# Reading the interface of a minibinder for a histidine phosphatase

The target is a Flavobacteriaceae protein of the histidine phosphatase superfamily (Branch 1), possibly a single domain of it.

Target sequence: MTTFLILVFSLFSLGTPSGETTQEAMTTYYFIRHAEKDTSDPQDKDPKLTEIGLERAKKWAEVFKEVEFDLIYSSDFNRTRTTAKIIAESKEKEVDIYDPRKLNDAEFQKRSKGKKVLVVGHSNTNPHFVNLILEENRYKDIDEAESGSLFIVHVFPNGAKASEVLYIN

Starting minibinder, 82 residues: IDFSGPGGNGTPAEAARLQREFLADYREEFREFQQAVAAVLEQAAREELTEELTAAFTKELERIHRMFVLKVMALIAAYKEQ

Predicted structure:
């Protein structure tokens, strides 16, 4: 009886990725929008942050003070790169560039697996990026007036997923 | 897609360029979708199909289709930022 129960329990413990590494860490993604951009010139298609935007980026650095990111990503715009660099500077991390045309591609997933990842993006692409990770159409575009969104997304080794959105203003 | 609005440059030449690039990216996503479907069908052809296996293959095809739709929606959002 006891030996049979031990064998059955051990087989159930192997119900997750047997034949691979058995100790995979959870992946955690943090998605924020770029801070406030300068809208004074409607012809400027790649505006810089305002002074309010620079202050928001510093606030994000303080919010994430206790989070040890393995990777920091930004899209290739002044507003996103500057927001990401202010956060990355306090952590002595490089900012990697992602292509919004290739959200959650195989290389991003491979590199991110088991890590804590910051992604600085946009009010429209961030929810779509999250939806691709979740594999469901859960979130809509963020209101353009909302600068303080934070999506937190967990991907567990067994494939389970959890997400939440916070607003920090 | 209206490439003359927010995310576009507003010139006819830039709108035409963005449209061509969007269609190229869409075609690559569609090719990857077709390859994923073909891989499932090839595996199904190698199996003795029980009711249980047929249901599993159907669910995987549904997942592949859902992911294609989500990728196209994400692609549209990306080009609106351009």
């Amino acid at each position: 009886m006891t030996t049979f129960l031990i064998l059955v329990f051990s087989l159930f413990s192997l119900g997750t990725p047997s034949g691979e590494t058995t100790q995979e860490a959870m992946t955690t993604y943090y998605f924020i929008r770029h801070a406030e951009k300068d809208t004074s010139d409607p012809q400027d298609k790649d505006p810089k942050l305002t002074e309010i935007g620079l202050e928001r980026a510093k606030k994000w650095a303080e919010v994430f003070k206790e989070v040890e990111f393995d990777l920091i990503y930004s899209s290739d715009f002044n507003r996103t790169r500057t927001t990401a660099k202010i956060i990355a500077e306090s952590k002595e991390k490089e900012v990697d560039i992602y292509d919004p045309r290739k959200l959650n591609d195989a290389e991003f997933q491979k590199r991110s697996k088991g890590k804590k990842v910051l992604v600085v993006g946009h009010s429209n692409t961030n929810p779509h990026f999250v939806n691709l990770i979740l594999e469901e159409n859960r979130y809509k575009d963020i209101d353009e007036a909302e600068s303080g969104s934070l999506f937190i997304v967990h991907v567990f080794p067994n494939g389970a997923k959890a997400s939440e959105v916070l607003y920090i203003n | 897609i209206d490439f003359s609005g927010p995310g576009g440059n507003g010139t006819p030449a830039e709108a035409a360029r963005l449209q061509r690039e969007f269609l190229a990216d869409y075609r690559e996503e569609f090719r990857e979708f077709q390859q994923a479907v073909a891989a499932v069908l090839e595996q199904a052809a190698r199996e003795e199909l029980t009711e249980e296996l047929t249901a599993a293959f159907t669910k995987e095809l549904e997942r592949i289709h859902r992911m294609f739709v989500l990728k196209v929606m994400a692609l549209i959002a990306a080009y609106k930022e351009q």

All structures and binding effects here are computed rather than measured, and may be mistaken.

The binder has an N-terminal loop and two helices, with the second helix making most of the starting interface. Binder Arg63, Arg66, Met67 and Leu70 gather around Glu135 in a target loop. Farther along, binder Met73, Ala74 and Ala77 lie against target His128, and binder Glu81 pairs with target Arg79. Target Arg101 rests against binder Leu75, Ala78 and Tyr79 and forms a salt bridge with Glu21 of the binder's first helix.

Each variant is made from the best design so far, the incumbent, and compared with it.

## The first helix and the N-terminal loop

The first variant changes binder Asp25 to Gln and Ala78 to Tyr, and the result is a large predicted loss. In the incumbent, Asp25 on the first helix only grazes target Arg101, while Ala78 sits against target Pro100 and Arg101. The variant has no reliable placement on the target, so its contacts cannot be read. A tyrosine ring may not fit where a methyl group sat, but a negative charge near the arginine disappears too, and either change could be responsible.

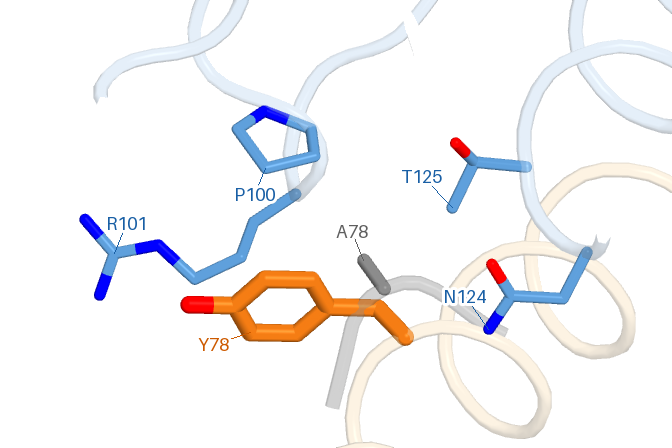
Binder Ala78 to Tyr near target Pro100 and Arg101, with the old side chain in gray, the new one in orange and target residues in blue. Each close-up shows one of several predicted models, with close polar atoms joined by dashes; some don't hold up in repeat predictions, and the text doesn't count them.

With Gly7 to Asn and Gly10 to Asn in its N-terminal loop, the binder is predicted to bind more tightly. Neither glycine keeps a steady contact, whereas Asn7 hydrogen-bonds to the backbone of target Pro42 and Asn10 to target Lys45. Other contacts appear as well: binder Asn9 bonds to the Pro42 backbone, binder Glu14 forms a salt bridge with Lys45, and binder Phe57 meets target Phe4. Asparagine offers an amide and is less flexible than glycine, which may settle the loop against this polar surface. The replacements share the credit, and both enter the incumbent.

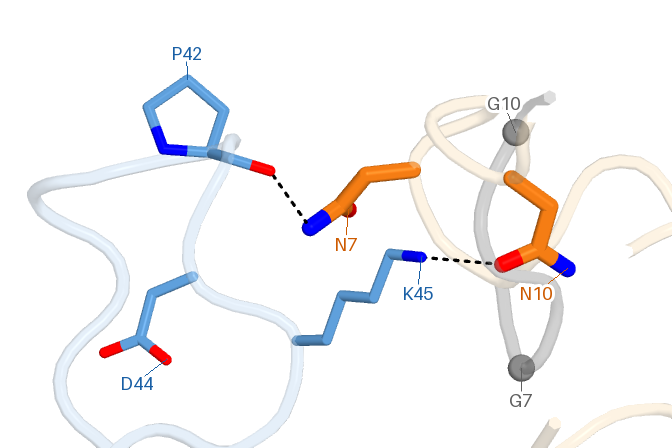
Binder Gly7 to Asn and Gly10 to Asn beside target Pro42, Asp44 and Lys45, with the old binder laid onto the new pose.

## Around target Leu132, Glu135 and Arg101

Pairing Ala56 to Ser with Lys71 to Leu, both on the binder's second helix, puts the variant far behind in the prediction. Ala56 brushes target Phe4 in the incumbent, and Lys71 lies against target Leu132. After the change, no dependable complex emerges. Leucine looks a natural partner for another leucine, but it lacks lysine's reach and charged tip. Serine also favors a helix less than alanine does, so this variant cannot assign the blame.

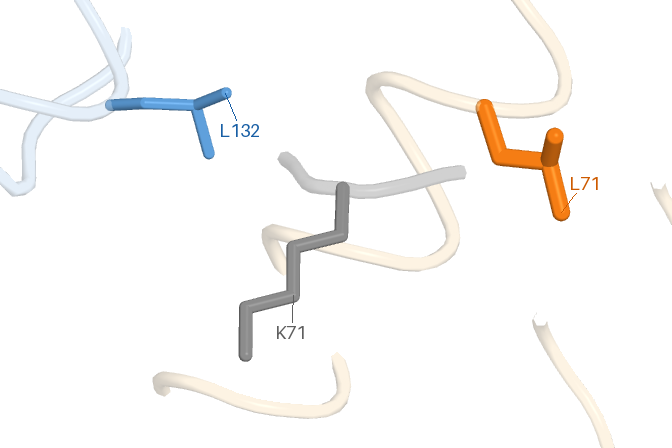
Binder Lys71 to Leu beside target Leu132, overlaid on the earlier design's pose.

Changing binder Leu70 to Tyr is expected to make a much weaker binder. Leu70 nestles against target Glu135, Glu136 and Asn137, a reminder that polar residues also offer carbon atoms for packing. With tyrosine the binding mode becomes uncertain, perhaps because the long, rigid ring cannot follow the contour of that loop.

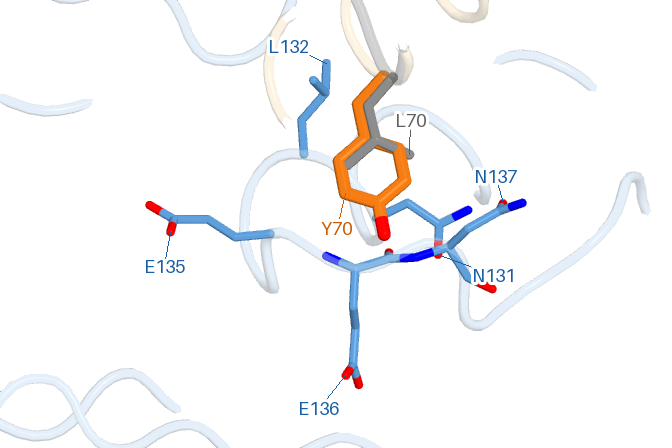
Binder Leu70 to Tyr near target Glu135, Glu136 and Asn137, overlaid on the earlier design's pose.

On its own, binder Asp25 to Thr brings a large predicted loss. The aspartate has only a glancing contact with target Arg101, yet the threonine variant cannot be placed with confidence. The contacts do not explain so large an effect. Both replacements at this position remove a negative charge, so attraction to the arginine, or a role within the binder, may matter. The earlier loss therefore cannot simply be blamed on Tyr78.

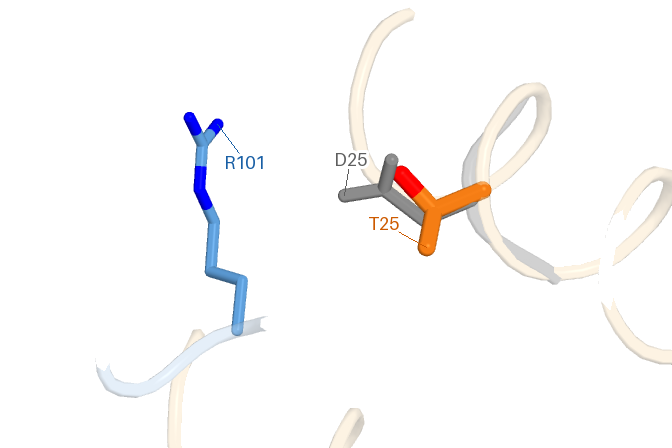
Binder Asp25 to Thr near target Arg101, overlaid on the earlier design's pose.

## Along the second helix

A variant carrying binder Gln35 to Glu and Met73 to Lys is predicted to bind more weakly. Position 35, on the first helix, has no steady target contact in either form. Met73 lies against target His128, whereas Lys73 only skims His128 and target Asn137. Binder Ala77 picks up target Thr125, and binder Phe57 loses target Phe4. A charged side chain may be poorly suited beside the histidine ring, although an indirect effect of Glu35 remains possible.

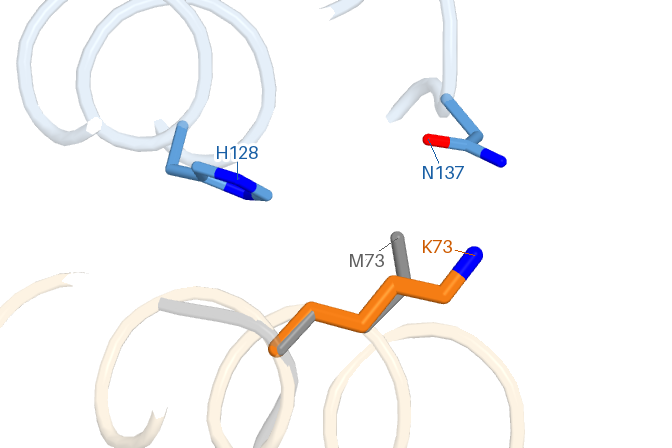
Binder Met73 to Lys near target His128 and Asn137.

Binder Leu70 to Ile comes out far behind in the prediction. Leucine's fit against the target's Glu135 loop gives way to a complex with no settled arrangement. The two side chains are equal in size and similarly hydrophobic, but isoleucine branches next to the backbone and is less comfortable in a helix. This suggests that the position depends on shape as well as hydrophobicity.

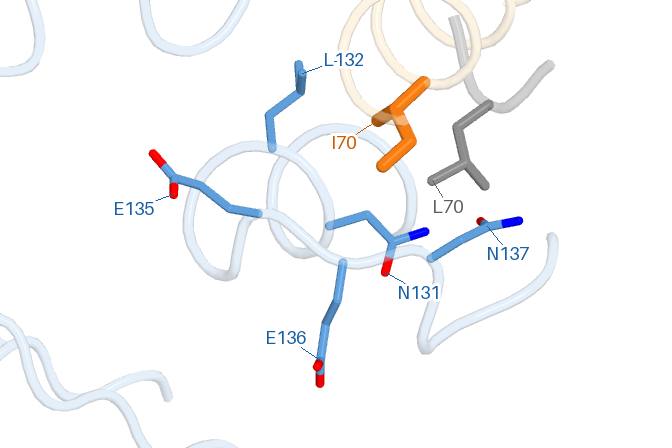
Binder Leu70 to Ile among target Asn131, Leu132, Glu135, Glu136 and Asn137.

The replacement of binder Leu75 to Tyr is predicted to weaken binding greatly. Leu75 is part of the surface that cradles target Arg101, and the tyrosine variant yields no trustworthy pose. Aromatic rings often stack well on arginine, but they need room and the proper angle, which may be unavailable with binder Tyr79 one turn away.

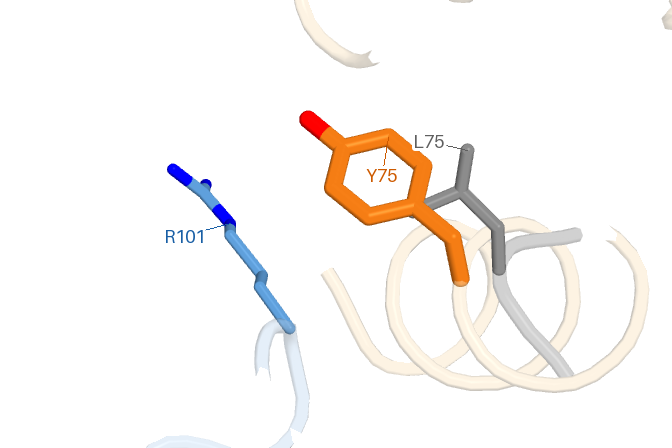
Binder Leu75 to Tyr beside target Arg101.

Next come binder Glu14 to Asp and Tyr79 to Glu, together a large predicted loss. In the incumbent, Glu14 pairs with target Lys45, and Tyr79 both leans on and hydrogen-bonds to target Arg101. The variant's contacts are too uncertain to describe. Aspartate may be too short to reach the lysine, and glutamate gives up the ring's broad surface even though its charge complements arginine. Either could account for the result.

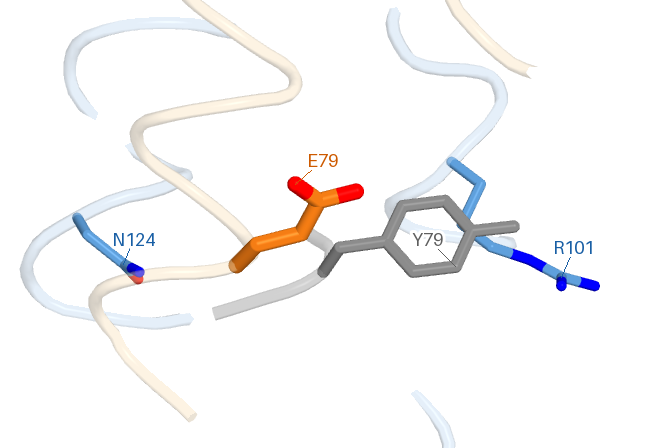
Binder Tyr79 to Glu near target Arg101 and Asn124, overlaid on the earlier design's pose.

With Leu70 to Asn, the binder is predicted to bind far more weakly. An amide could in principle hydrogen-bond to the target loop from Glu135 to Asn137, where leucine rests, but no convincing complex appears. Asparagine branches at the same carbon as leucine, so a similar outline seems insufficient without the nonpolar surface or the preference for a helix.

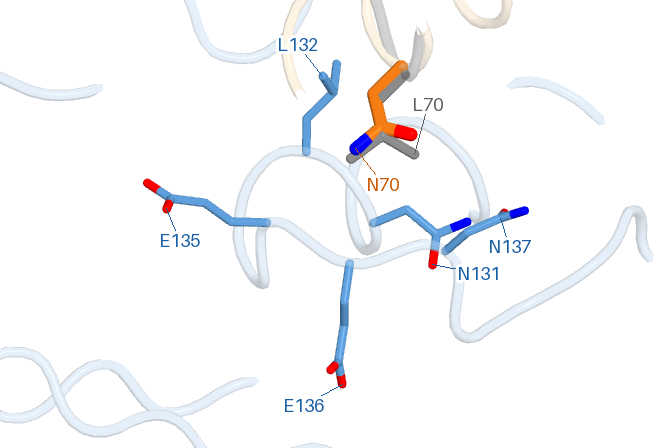
Binder Leu70 to Asn near target Glu135, Glu136 and Asn137, overlaid on the earlier design's pose.

Combining binder Met67 to Gln with Leu70 to Pro gives a large predicted loss. Both original side chains press against the target's Glu135 loop, and the variant finds no well-defined position. Proline lacks the backbone NH that a helix needs for hydrogen bonding, which makes it a plausible cause, though the effect of the more polar Gln67 is not separated from it.

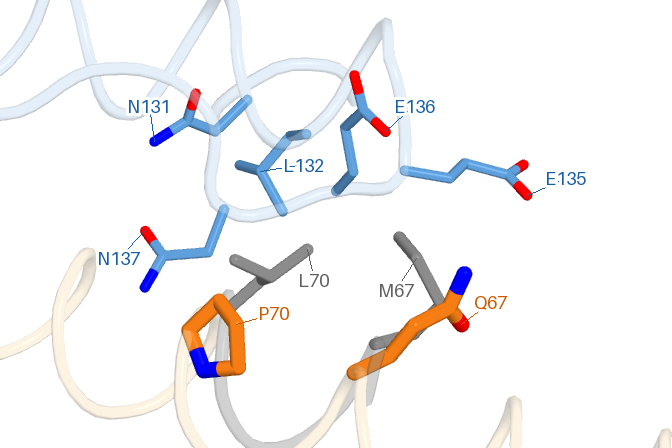
Binder Met67 to Gln and Leu70 to Pro near target Glu135, Glu136 and Asn137, overlaid on the earlier design's pose.

## The C-terminus and the face toward target Leu132

At the binder's last residue, Gln82 to Met comes out ahead in the prediction. Glutamine hardly reaches target Arg101, whereas methionine lies against it. A flexible, nonpolar chain can follow the carbon stem or flat face of an arginine, which probably explains the benefit. The predicted gain comes even though binder Tyr79 loses its hydrogen bond to Arg101 and binder Gln43 loses contact with target Phe4. Met82 joins Asn7 and Asn10 in the incumbent.

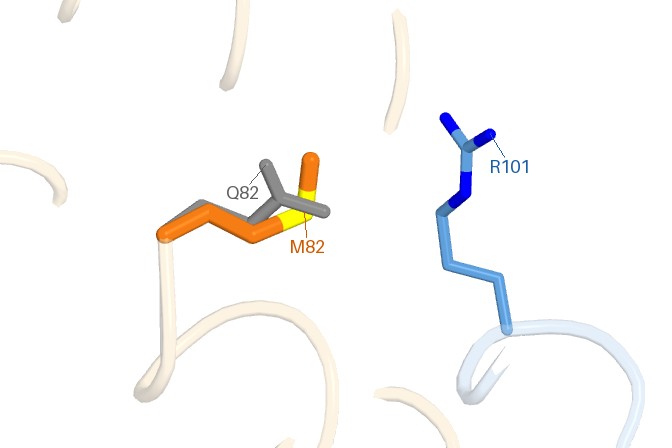
Binder Gln82 to Met beside target Arg101.

The variant with binder Leu70 to Pro and Ala74 to Lys is expected to be a far weaker binder. In the current incumbent, Leu70 contacts target Asn131 as well as the Glu135 loop, and Ala74 sits against target Leu132. No reliable pose remains after the change. Proline may distort the helix, and lysine may crowd a space suited to alanine, but their separate costs are unknown.

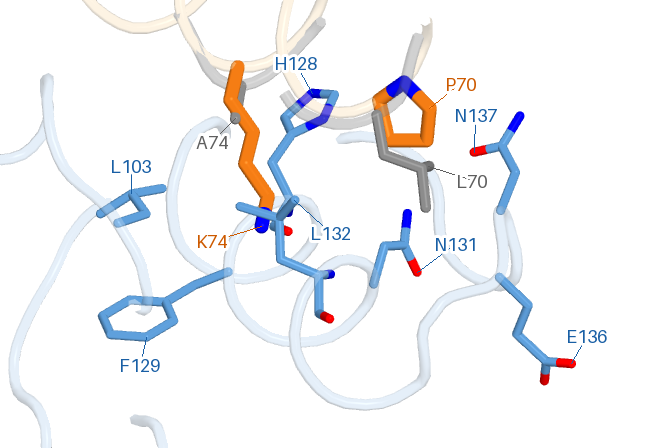
Binder Leu70 to Pro and Ala74 to Lys near target His128, Asn131, Leu132 and Asn137, overlaid on the earlier design's pose.

## Beside target Pro42 and Lys45

Binder Asn9 to Gly and Glu51 to Pro leave predicted binding about level. Asn9 bonds to the backbone of target Pro42 and rests on target Lys45, while Gly9 only brushes target Gln43 and Lys45. Binder Asn10 also loses its bond to Lys45. Position 51, on the second helix, has no steady target contact before or after. These exposed hydrogen bonds may be worth little individually, since water competes for them, or Pro51 may compensate. The incumbent stays.

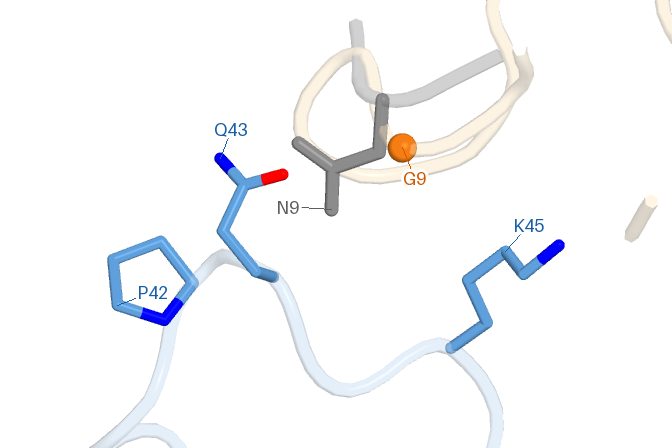
Binder Asn9 to Gly near target Pro42, Gln43 and Lys45.

For binder Asn9 to His with Leu53 to Ile, the prediction is essentially unchanged. His9 keeps the packing against target Lys45 but lacks the bond to target Pro42, and the binder shifts on the target. Neither side chain at position 53, on the second helix, makes a lasting target contact. Position 9 appears fairly tolerant, and neither replacement is carried forward.

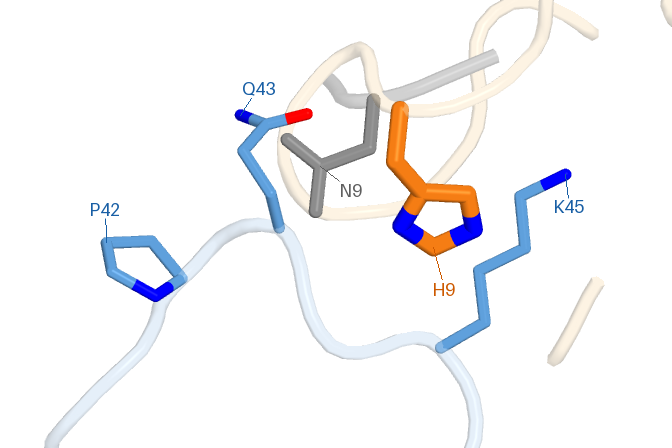
Binder Asn9 to His near target Pro42, Gln43 and Lys45.

## From target His122 to Leu132

Changing binder Met73 to Leu and Glu81 to Leu produces a predicted gain. Glu81 has a salt bridge to target Arg79 and hydrogen bonds to target His122 and Asn124, but it also sits near the like charge of target Glu144. Leu81 instead settles against target Phe77, Pro100, His122 and Thr125. Nonpolar packing, relief of repulsion and a lower cost of shedding water may together outweigh the lost polar bonds.

Leu73 makes only light contact with target His128 and Asn137, much as Lys73 does, so losing methionine's packing need not put a design behind. The contacts point toward Leu81 as the source of the gain, but no variant isolates it. Both leucines enter the incumbent.

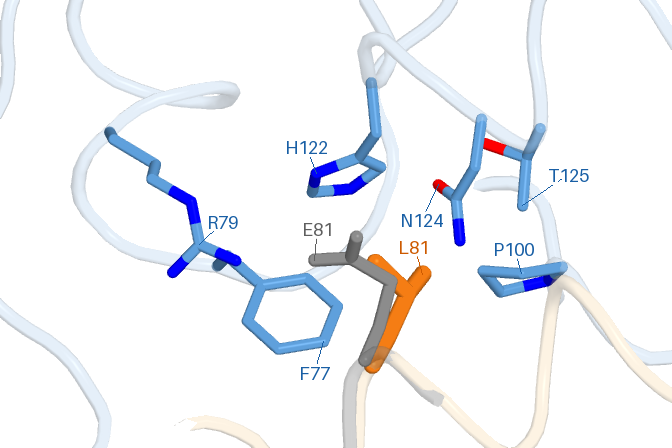
Binder Glu81 to Leu among target Phe77, Arg79, Pro100, His122, Asn124 and Thr125.

Binder Lys71 to Ile is predicted to bind much more weakly. Lysine lies along target Leu132, while the isoleucine variant has no dependable placement. This matches the variant containing Leu71, now without a second replacement. Lysine's long, unbranched chain may be needed, or its charge may suit the acidic target loop nearby.

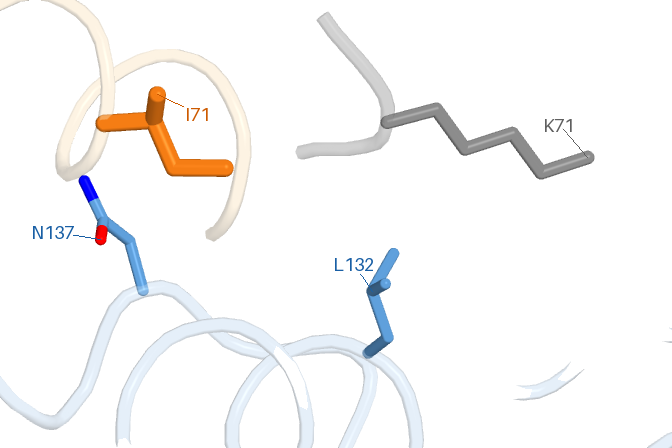
Binder Lys71 to Ile near target Leu132 and Asn137, overlaid on the earlier design's pose.

## The whole interface

The best design carries Gly7 to Asn, Gly10 to Asn, Met73 to Leu, Glu81 to Leu and Gln82 to Met. It comes out far ahead of the start in the prediction, and its interface is modelled with confidence.

Final sequence: IDFSGPNGNNTPAEAARLQREFLADYREEFREFQQAVAAVLEQAAREELTEELTAAFTKELERIHRMFVLKVLALIAAYKLM

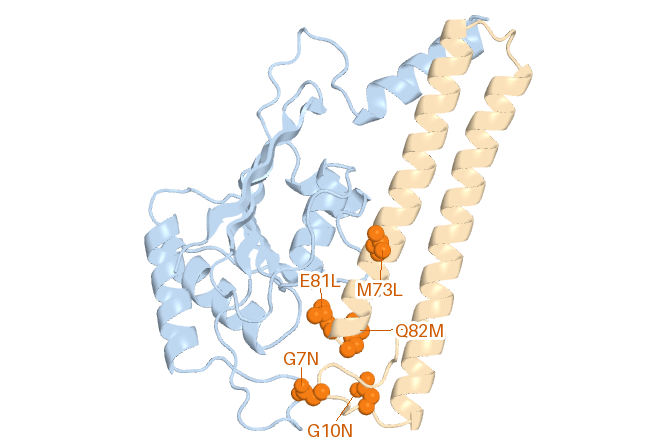
The final complex, with the target in pale blue, the binder in pale orange and side chains that differ from the start as orange spheres.

The predictions favor a closely fitted second helix, with binder Leu70 against the target's Glu135 loop and Lys71 against target Leu132. Around target Arg101 they favor binder Leu75, Met82 and Asp25, and, on the weaker evidence of paired replacements, a small Ala78 and an aromatic Tyr79. The salt bridges from binder Glu21 to target Arg101 and from binder Arg63 to target Glu135 persist but are untested.

Toward the binder's ends, the predictions favor amides at positions 7 and 10, facing target Pro42 and Lys45, and a leucine at 81, tested together with Leu73, facing target Phe77 and Pro100. They disfavor aromatic, beta-branched, polar or proline residues at binder position 70, branched hydrophobic residues at 71, tyrosine at 75 and removal of the aspartate at 25.